Interviewer: The target is precorrin-2 dehydrogenase from Terriglobia: MGLKHYPVFLDLKDRPVLVVGAGKVALRKTRGLLESGARVTVVAPEWEAEFEELPLRLIRRRFRASDLTNIFLVFAATDDRLTNHRIGIAAKGKGLFANIADSAEECGFVVPARVNRGEVQIAISTGGDNPRLSAELRRKLDEIL

The starting minibinder is: MSRLERLIAENADSDATFQYYKSEYLKARRNLRENGEWFKGSEGATEEDIEEFFLEIFLEHLQ

The predicted pose of the binder on its target:
């Protein structure tokens, strides 16, 4: 049994990233993507007001598979299980990495817990979703850095 | 033969994306028939629901 994931740090500067959904989960992911310099498009019929102040493209409608054209990464973060599943299937068929907020099993990549201090970035993965261990490691690292 | 099954048969030699969607459709149908569940969160789904789901994906891809 090998490791579950191969860890990488992606250069997202000016890369097109699609976020489907505009609730609180989508907002948190969107803020992180913008912090990394990604060119973010958000597709949703409704959104948290905070999205209107962010430097991104906001499209008022439901997701269409054609939205995946020329996209580097996609985040499915809607409140509809079937829509999120559809994004996952469509993305995988196109060779596109998708993060599916309500299903770790359907994800083509995960976003780990992160600790950032100055130029240092640390990503933490416990492999099997161990939030207690992850939180403990974050606390210890915050003490050292 | 359903509309979806005819579409799949007519496009048997298509690209890798099509082959992936076909594989996922067959897996979904098998899972429902054998385990009563398509994917986690699909409670109550029917074979017609699976066919409608994949028909939309196939038609969008073939455009």

Designer: All structures and changes in binding here are predicted, not measured.

Interviewer: Binder Phe53, in helix 3, touches target Leu82, His85, Arg86 and Ile89. Does F53L help or hurt?

Designer: It helps, by prediction, and gives the new parent sequence. Leucine keeps Leu82 and Arg86, while binder Ala45 and Asp49 reach Leu82, perhaps because the smaller side chain lets them settle closer.

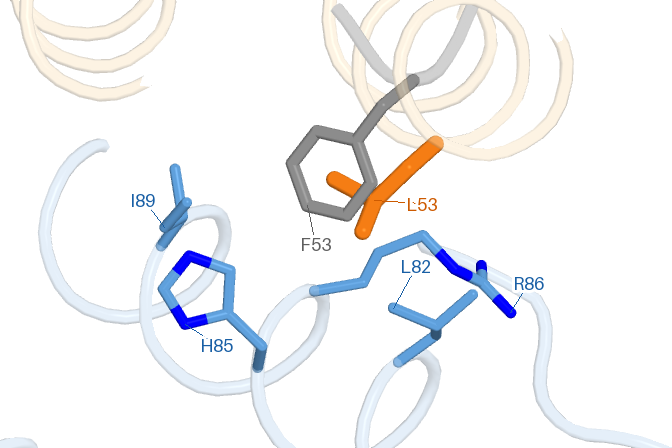
F53L beside Leu82, His85, Arg86 and Ile89, with the old side chain gray, the new orange and target residues blue. Here and below, any dashes link polar atoms that lie close in one sampled model; the text goes by what most predictions agree on, which may be fewer bonds.

Interviewer: Binder loop residue Glu43 has no steady contact. Does E43P impair binding?

Designer: Yes, predicted binding is impaired. Proline meets target Arg81 and Leu82, but seemingly displaces binder Ala45, Asp49 and Leu53 from Leu82.

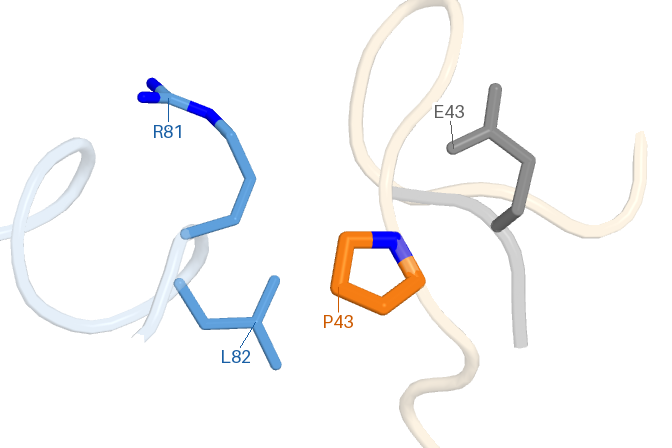
E43P beside target Arg81 and Leu82.

Interviewer: In binder helix 3, Asp49 touches target Leu82, Leu53 touches Leu82 and Arg86, and Glu60 meets Ala65, Ser66 and Lys94. Would D49Y/L53F/E60D bind less well than the parent sequence?

Designer: No, it is predicted to bind better, and all three carry forward. Tyr49 lies against Leu82 and hydrogen-bonds to Arg86, Phe53 covers Arg86 and Ile89, and Asp60 keeps the Lys94 salt bridge. Binder Trp38 gains Leu82, His85 and Ile89. Broader aromatic coverage may explain the gain.

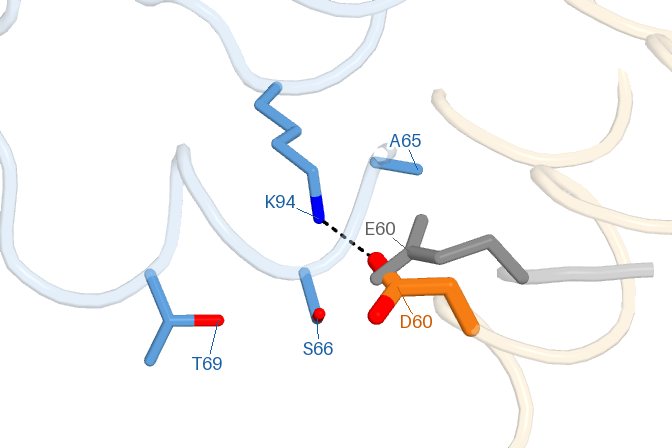
E60D beside target Ala65, Ser66 and Lys94.

Interviewer: Binder Phe58, in helix 3, has no steady contact. Tell me what F58M does to affinity.

Designer: It raises predicted affinity and joins the parent sequence. Methionine also stays off the target. Binder Glu56 regains a salt bridge to target Arg86, but the contacts offer no firm explanation.

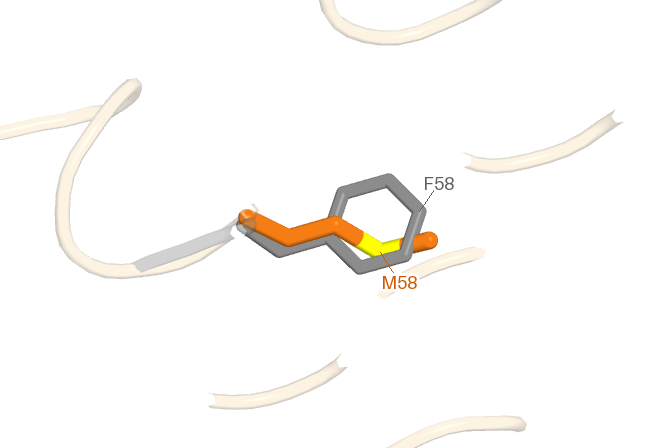
F58M, with no target residue close enough to draw.

Interviewer: Binder Glu43 now grazes target Leu82. What's E43S likely to do to binding?

Designer: Likely nothing, by prediction, so the parent sequence stands. Serine also just grazes Leu82, and the binder's Glu56 salt bridge disappears without evident cost.

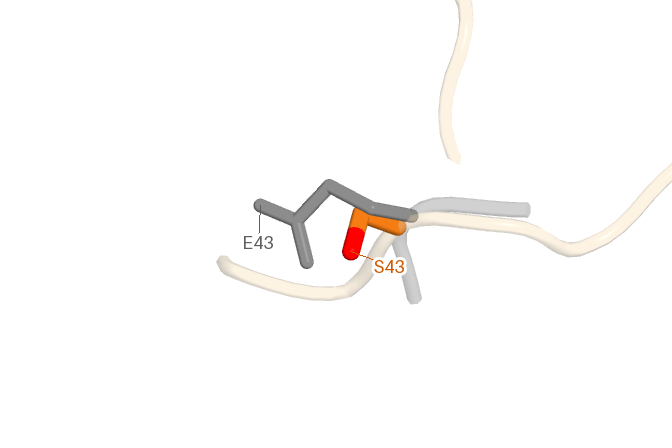
E43S, with no target residue within drawing range.

Interviewer: Binder Tyr21, in helix 2, touches target Ile89, Ala90 and Gly93; loop Ser42 grazes Leu82; Tyr49 holds Leu82 and Arg86. Does Y21M/S42F/Y49V help or hurt?

Designer: It hurts predicted binding badly. Phe42 rests on Leu82, but Met21 loses the hydrogen bond to Ala90's backbone and most packing, and Val49 makes no steady contact. Losing both tyrosines probably outweighs the added ring.

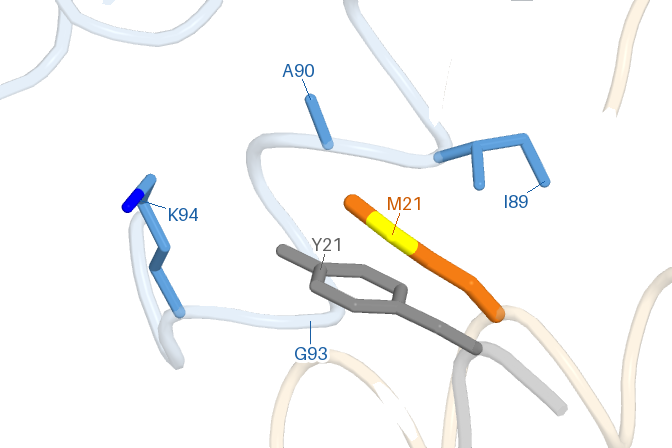
Y21M beside target Ile89, Ala90 and Gly93.

Interviewer: Binder Thr17, in helix 2, hydrogen-bonds to target Gly93's backbone; Phe53 covers Arg86 and Ile89; Glu56 engages Ala65 and Arg86. Does T17M/F53M/E56H impair binding?

Designer: Yes, predicted binding is severely impaired, and the binder cannot be placed reliably. Removing the hydroxyl, ring and negative charge could each contribute.

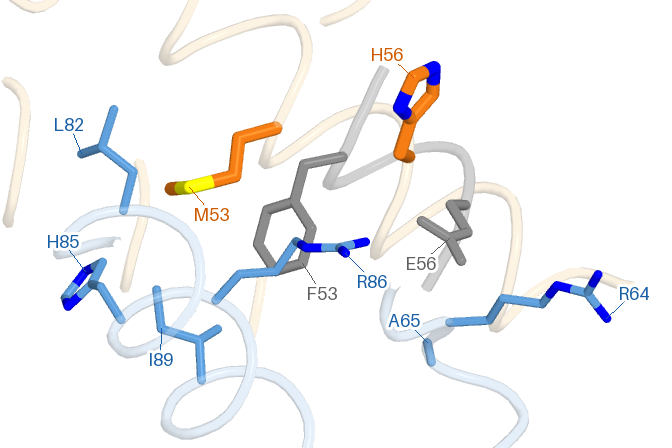
F53M/E56H beside target Ala65, Arg86 and Ile89.

Interviewer: In the binder loop, Trp38 covers target Leu82, His85 and Ile89, and Ser42 grazes Leu82. Binder Asp60 meets Ala65 and Lys94. Would W38F/S42D/D60K bind less well?

Designer: Yes, far less well by prediction, with no dependable bound arrangement. Lys60 might repel Lys94, and the smaller ring might cover less surface.

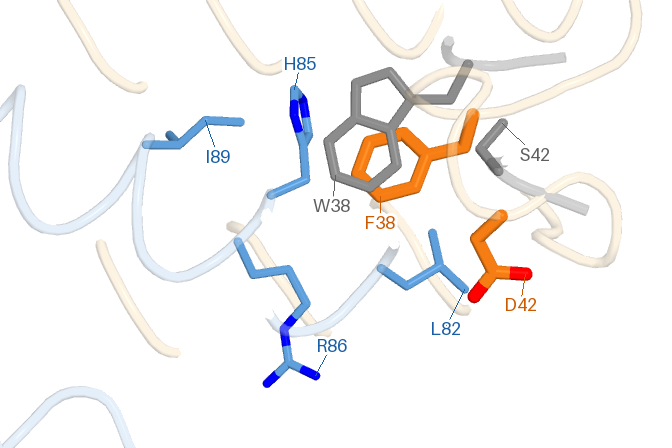
W38F/S42D laid onto the earlier design's pose, beside target Leu82, His85 and Ile89.

Interviewer: Binder Tyr21 and Tyr49 hydrogen-bond to target Ala90 and Arg86 respectively, and loop Phe39 touches Arg81, Leu82 and His85. Tell me what Y21F/F39V/Y49F does to affinity.

Designer: It lowers computed affinity. Val39 keeps the same partners, but both hydrogen bonds vanish. That suggests the hydroxyls matter, though this step doesn't isolate them.

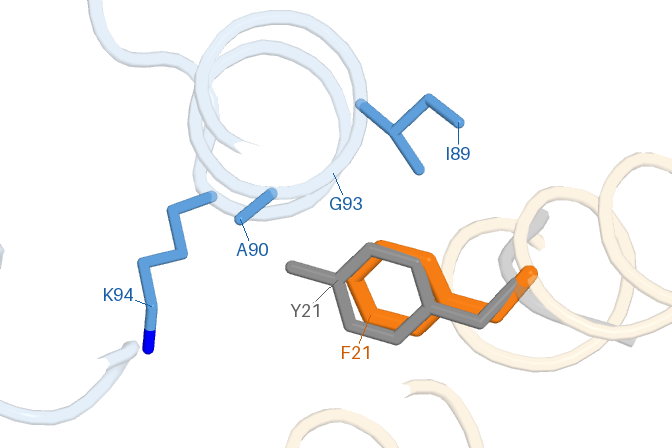
Y21F beside target Ile89, Ala90 and Gly93.

Interviewer: Binder Tyr20 touches target Ile89, Lys92 and Gly93; Glu56 engages Ala65 and Arg86; Ile57 skims Ala65, Ile89 and Ala90. What's Y20P/E56I/I57F likely to do?

Designer: Likely diminish binding greatly, and the prediction finds no reliable placement. Proline may disrupt helix 2, though the helix 3 substitutions could share the blame.

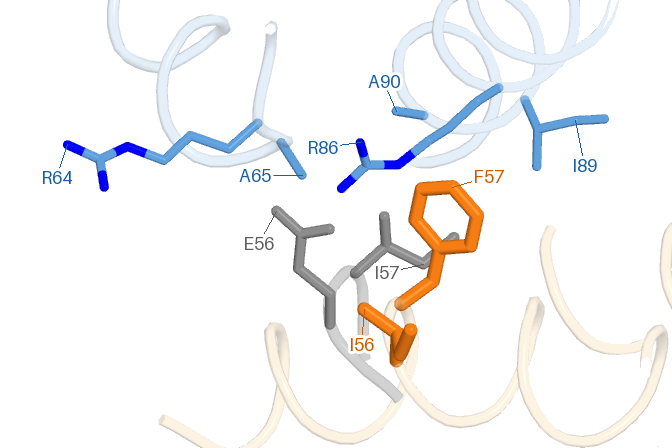
E56I/I57F beside target Ala65, Arg86 and Ile89.

Interviewer: Binder Glu24, in helix 2, rests against target Ile89. Does E24V help or hurt?

Designer: Neither, by prediction, so Glu24 stays. Valine also touches Ile89, suggesting this contact needs no charge.

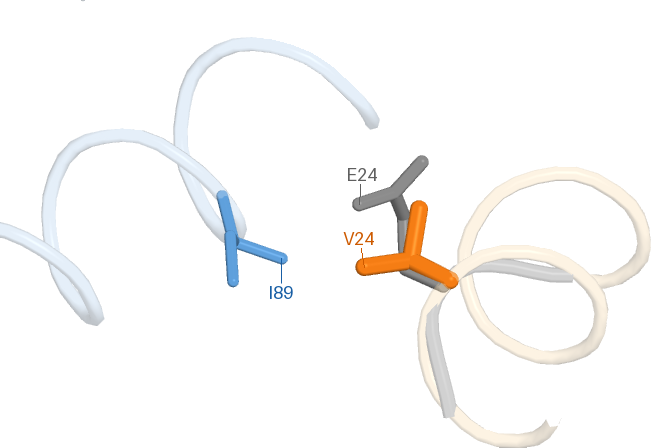
E24V beside target Ile89.

Interviewer: Binder Phe54, in helix 3, also contacts target Ile89. Does F54K impair binding?

Designer: Yes, modelled binding falls sharply. Lysine hardly reaches Ile89, binder Trp38 leaves Leu82 and Ile89, and binder Tyr49 loses its hydrogen bond. A charge probably unsettles this hydrophobic cluster.

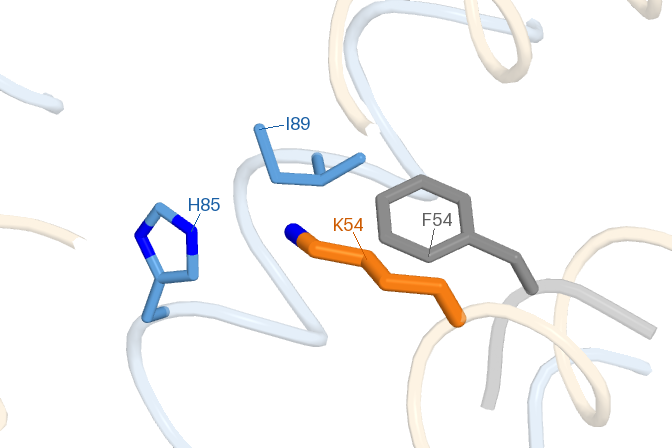
F54K beside target His85 and Ile89.

Interviewer: Binder Phe39 touches target Arg81, Leu82 and His85; loop Gly41 skims Arg81; Phe53 covers Arg86 and Ile89. Would F39E/G41Y/F53W bind less well?

Designer: Yes, much less well in the prediction. Glu39 keeps only His85 and approaches target Glu106, which may repel it. Tyr41 still only skims Arg81, while Trp53 trades Ile89 for target Phe63, Ala65 and Ala90.

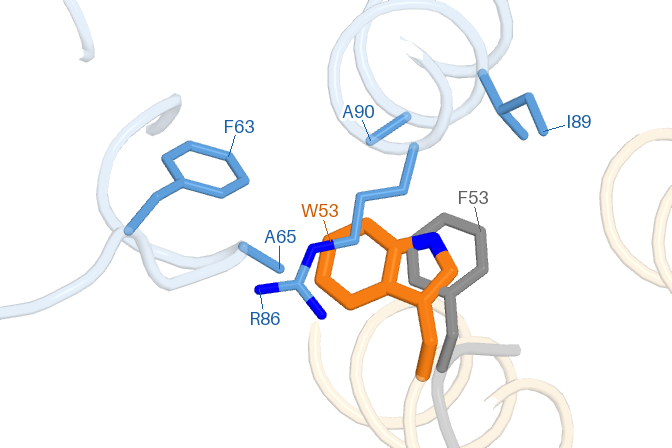
F53W beside target Phe63, Ala65, Arg86, Ile89 and Ala90.

Interviewer: Take binder Phe53 alone, against target Arg86 and Ile89. Tell me what F53M does to affinity.

Designer: It lowers expected affinity. Methionine keeps only Arg86, and binder Trp38 loses its packing on the target. In this parent sequence, the ring may help position the loop.

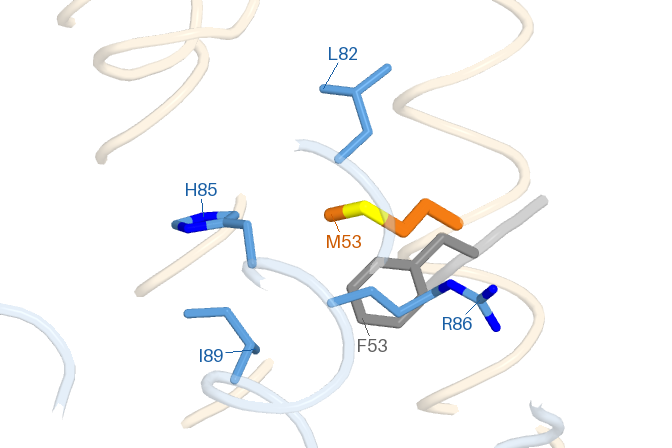
F53M beside target Leu82, His85, Arg86 and Ile89.

Interviewer: Binder Trp38 and Tyr49 share target Leu82, among other contacts, and Asp60 meets Ala65 and Lys94. What's W38F/Y49E/D60E likely to do?

Designer: Likely diminish binding greatly, by prediction. Phe38 has no steady contact, Glu49 makes only a backbone hydrogen bond to Arg86, and Glu60 touches Ser66 while keeping Lys94. Lost aromatic packing is a plausible cause.

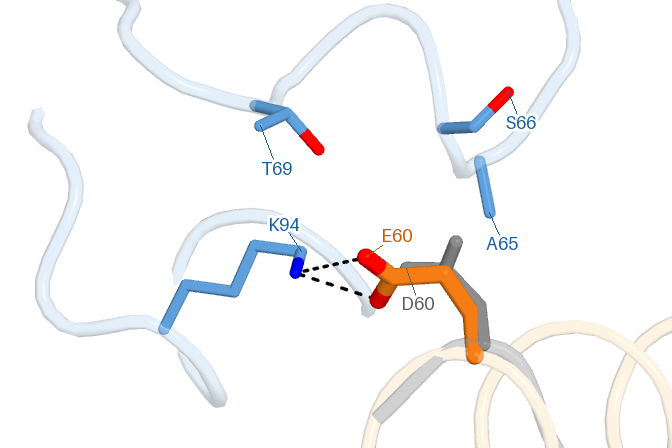
D60E beside target Ala65, Ser66 and Lys94.

Interviewer: Back to binder Glu24, against target Ile89. Does E24Y help or hurt?

Designer: It hurts predicted binding. Tyrosine keeps Ile89 and adds a hydrogen bond to target His85, so the contacts don't explain the loss.

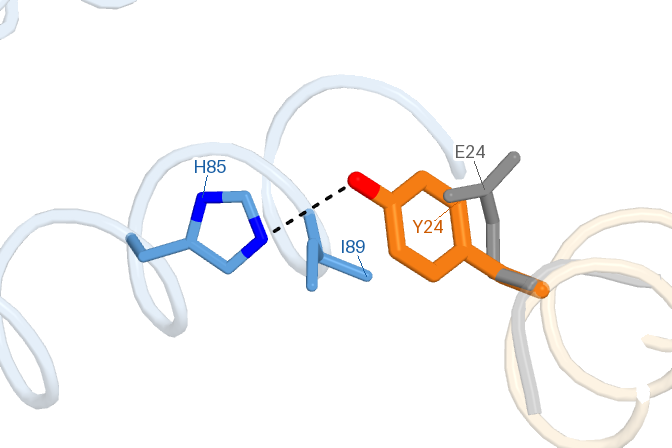
E24Y beside target His85 and Ile89.

Interviewer: Binder Thr17 hydrogen-bonds to target Gly93, while Trp38 and Tyr49 together cover Leu82, His85, Arg86 and Ile89. Does T17I/W38F/Y49E impair binding?

Designer: Yes, computed binding is greatly impaired. Ile17 touches Gly93 without the hydrogen bond, Phe38 loses steady contact, and Glu49 only brushes Leu82 and Arg86. Lost aromatic packing is again a suspect.

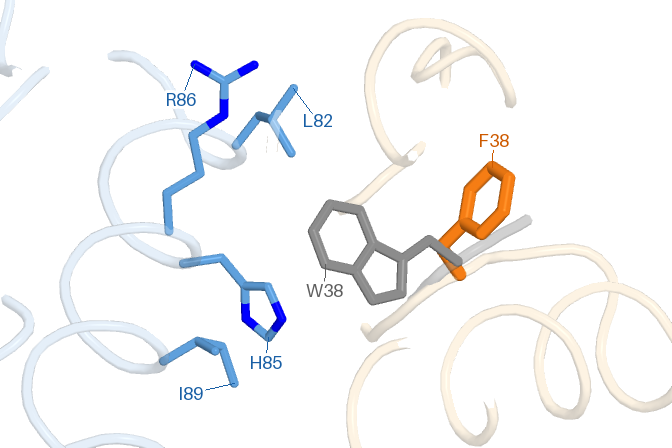
W38F beside target Leu82, His85 and Ile89.

Interviewer: Which design comes out best?

Designer: The one from step four, carrying D49Y/F58M/E60D, which is predicted to bind far better than the start: MSRLERLIAENADSDATFQYYKSEYLKARRNLRENGEWFKGSEGATEEYIEEFFLEIMLDHLQ

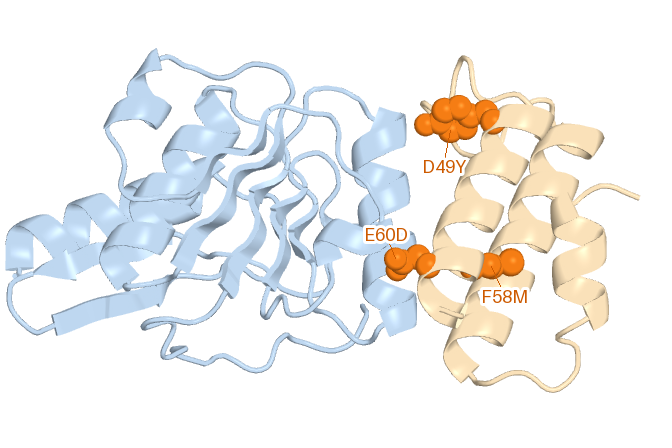
The final complex, with the target pale blue, the binder pale orange and side chains that differ from the start as orange spheres.

Interviewer: What does this target want from a binder?

Designer: The predictions favor aromatic coverage of the target helix from Arg81 to Lys94, especially around Leu82 and Ile89. Binder Tyr20, Trp38, Phe39, Phe53 and Phe54 supply packing, while Thr17, Tyr21 and Tyr49 add hydrogen bonds, though much of that evidence comes from combined substitutions. Position 53 depends on context: leucine is favored at the start, but phenylalanine beats methionine alongside Tyr49.

Elsewhere on the binder, they favor Met58 off the interface and retain an acid at 60, facing target Lys94. The binder's Glu56 salt bridge looks dispensable, and Val24 and Ser43 are tolerated. They disfavor lysine at 54, proline at 43, tyrosine at 24, and combinations that strip away the interface's rings or hydroxyls.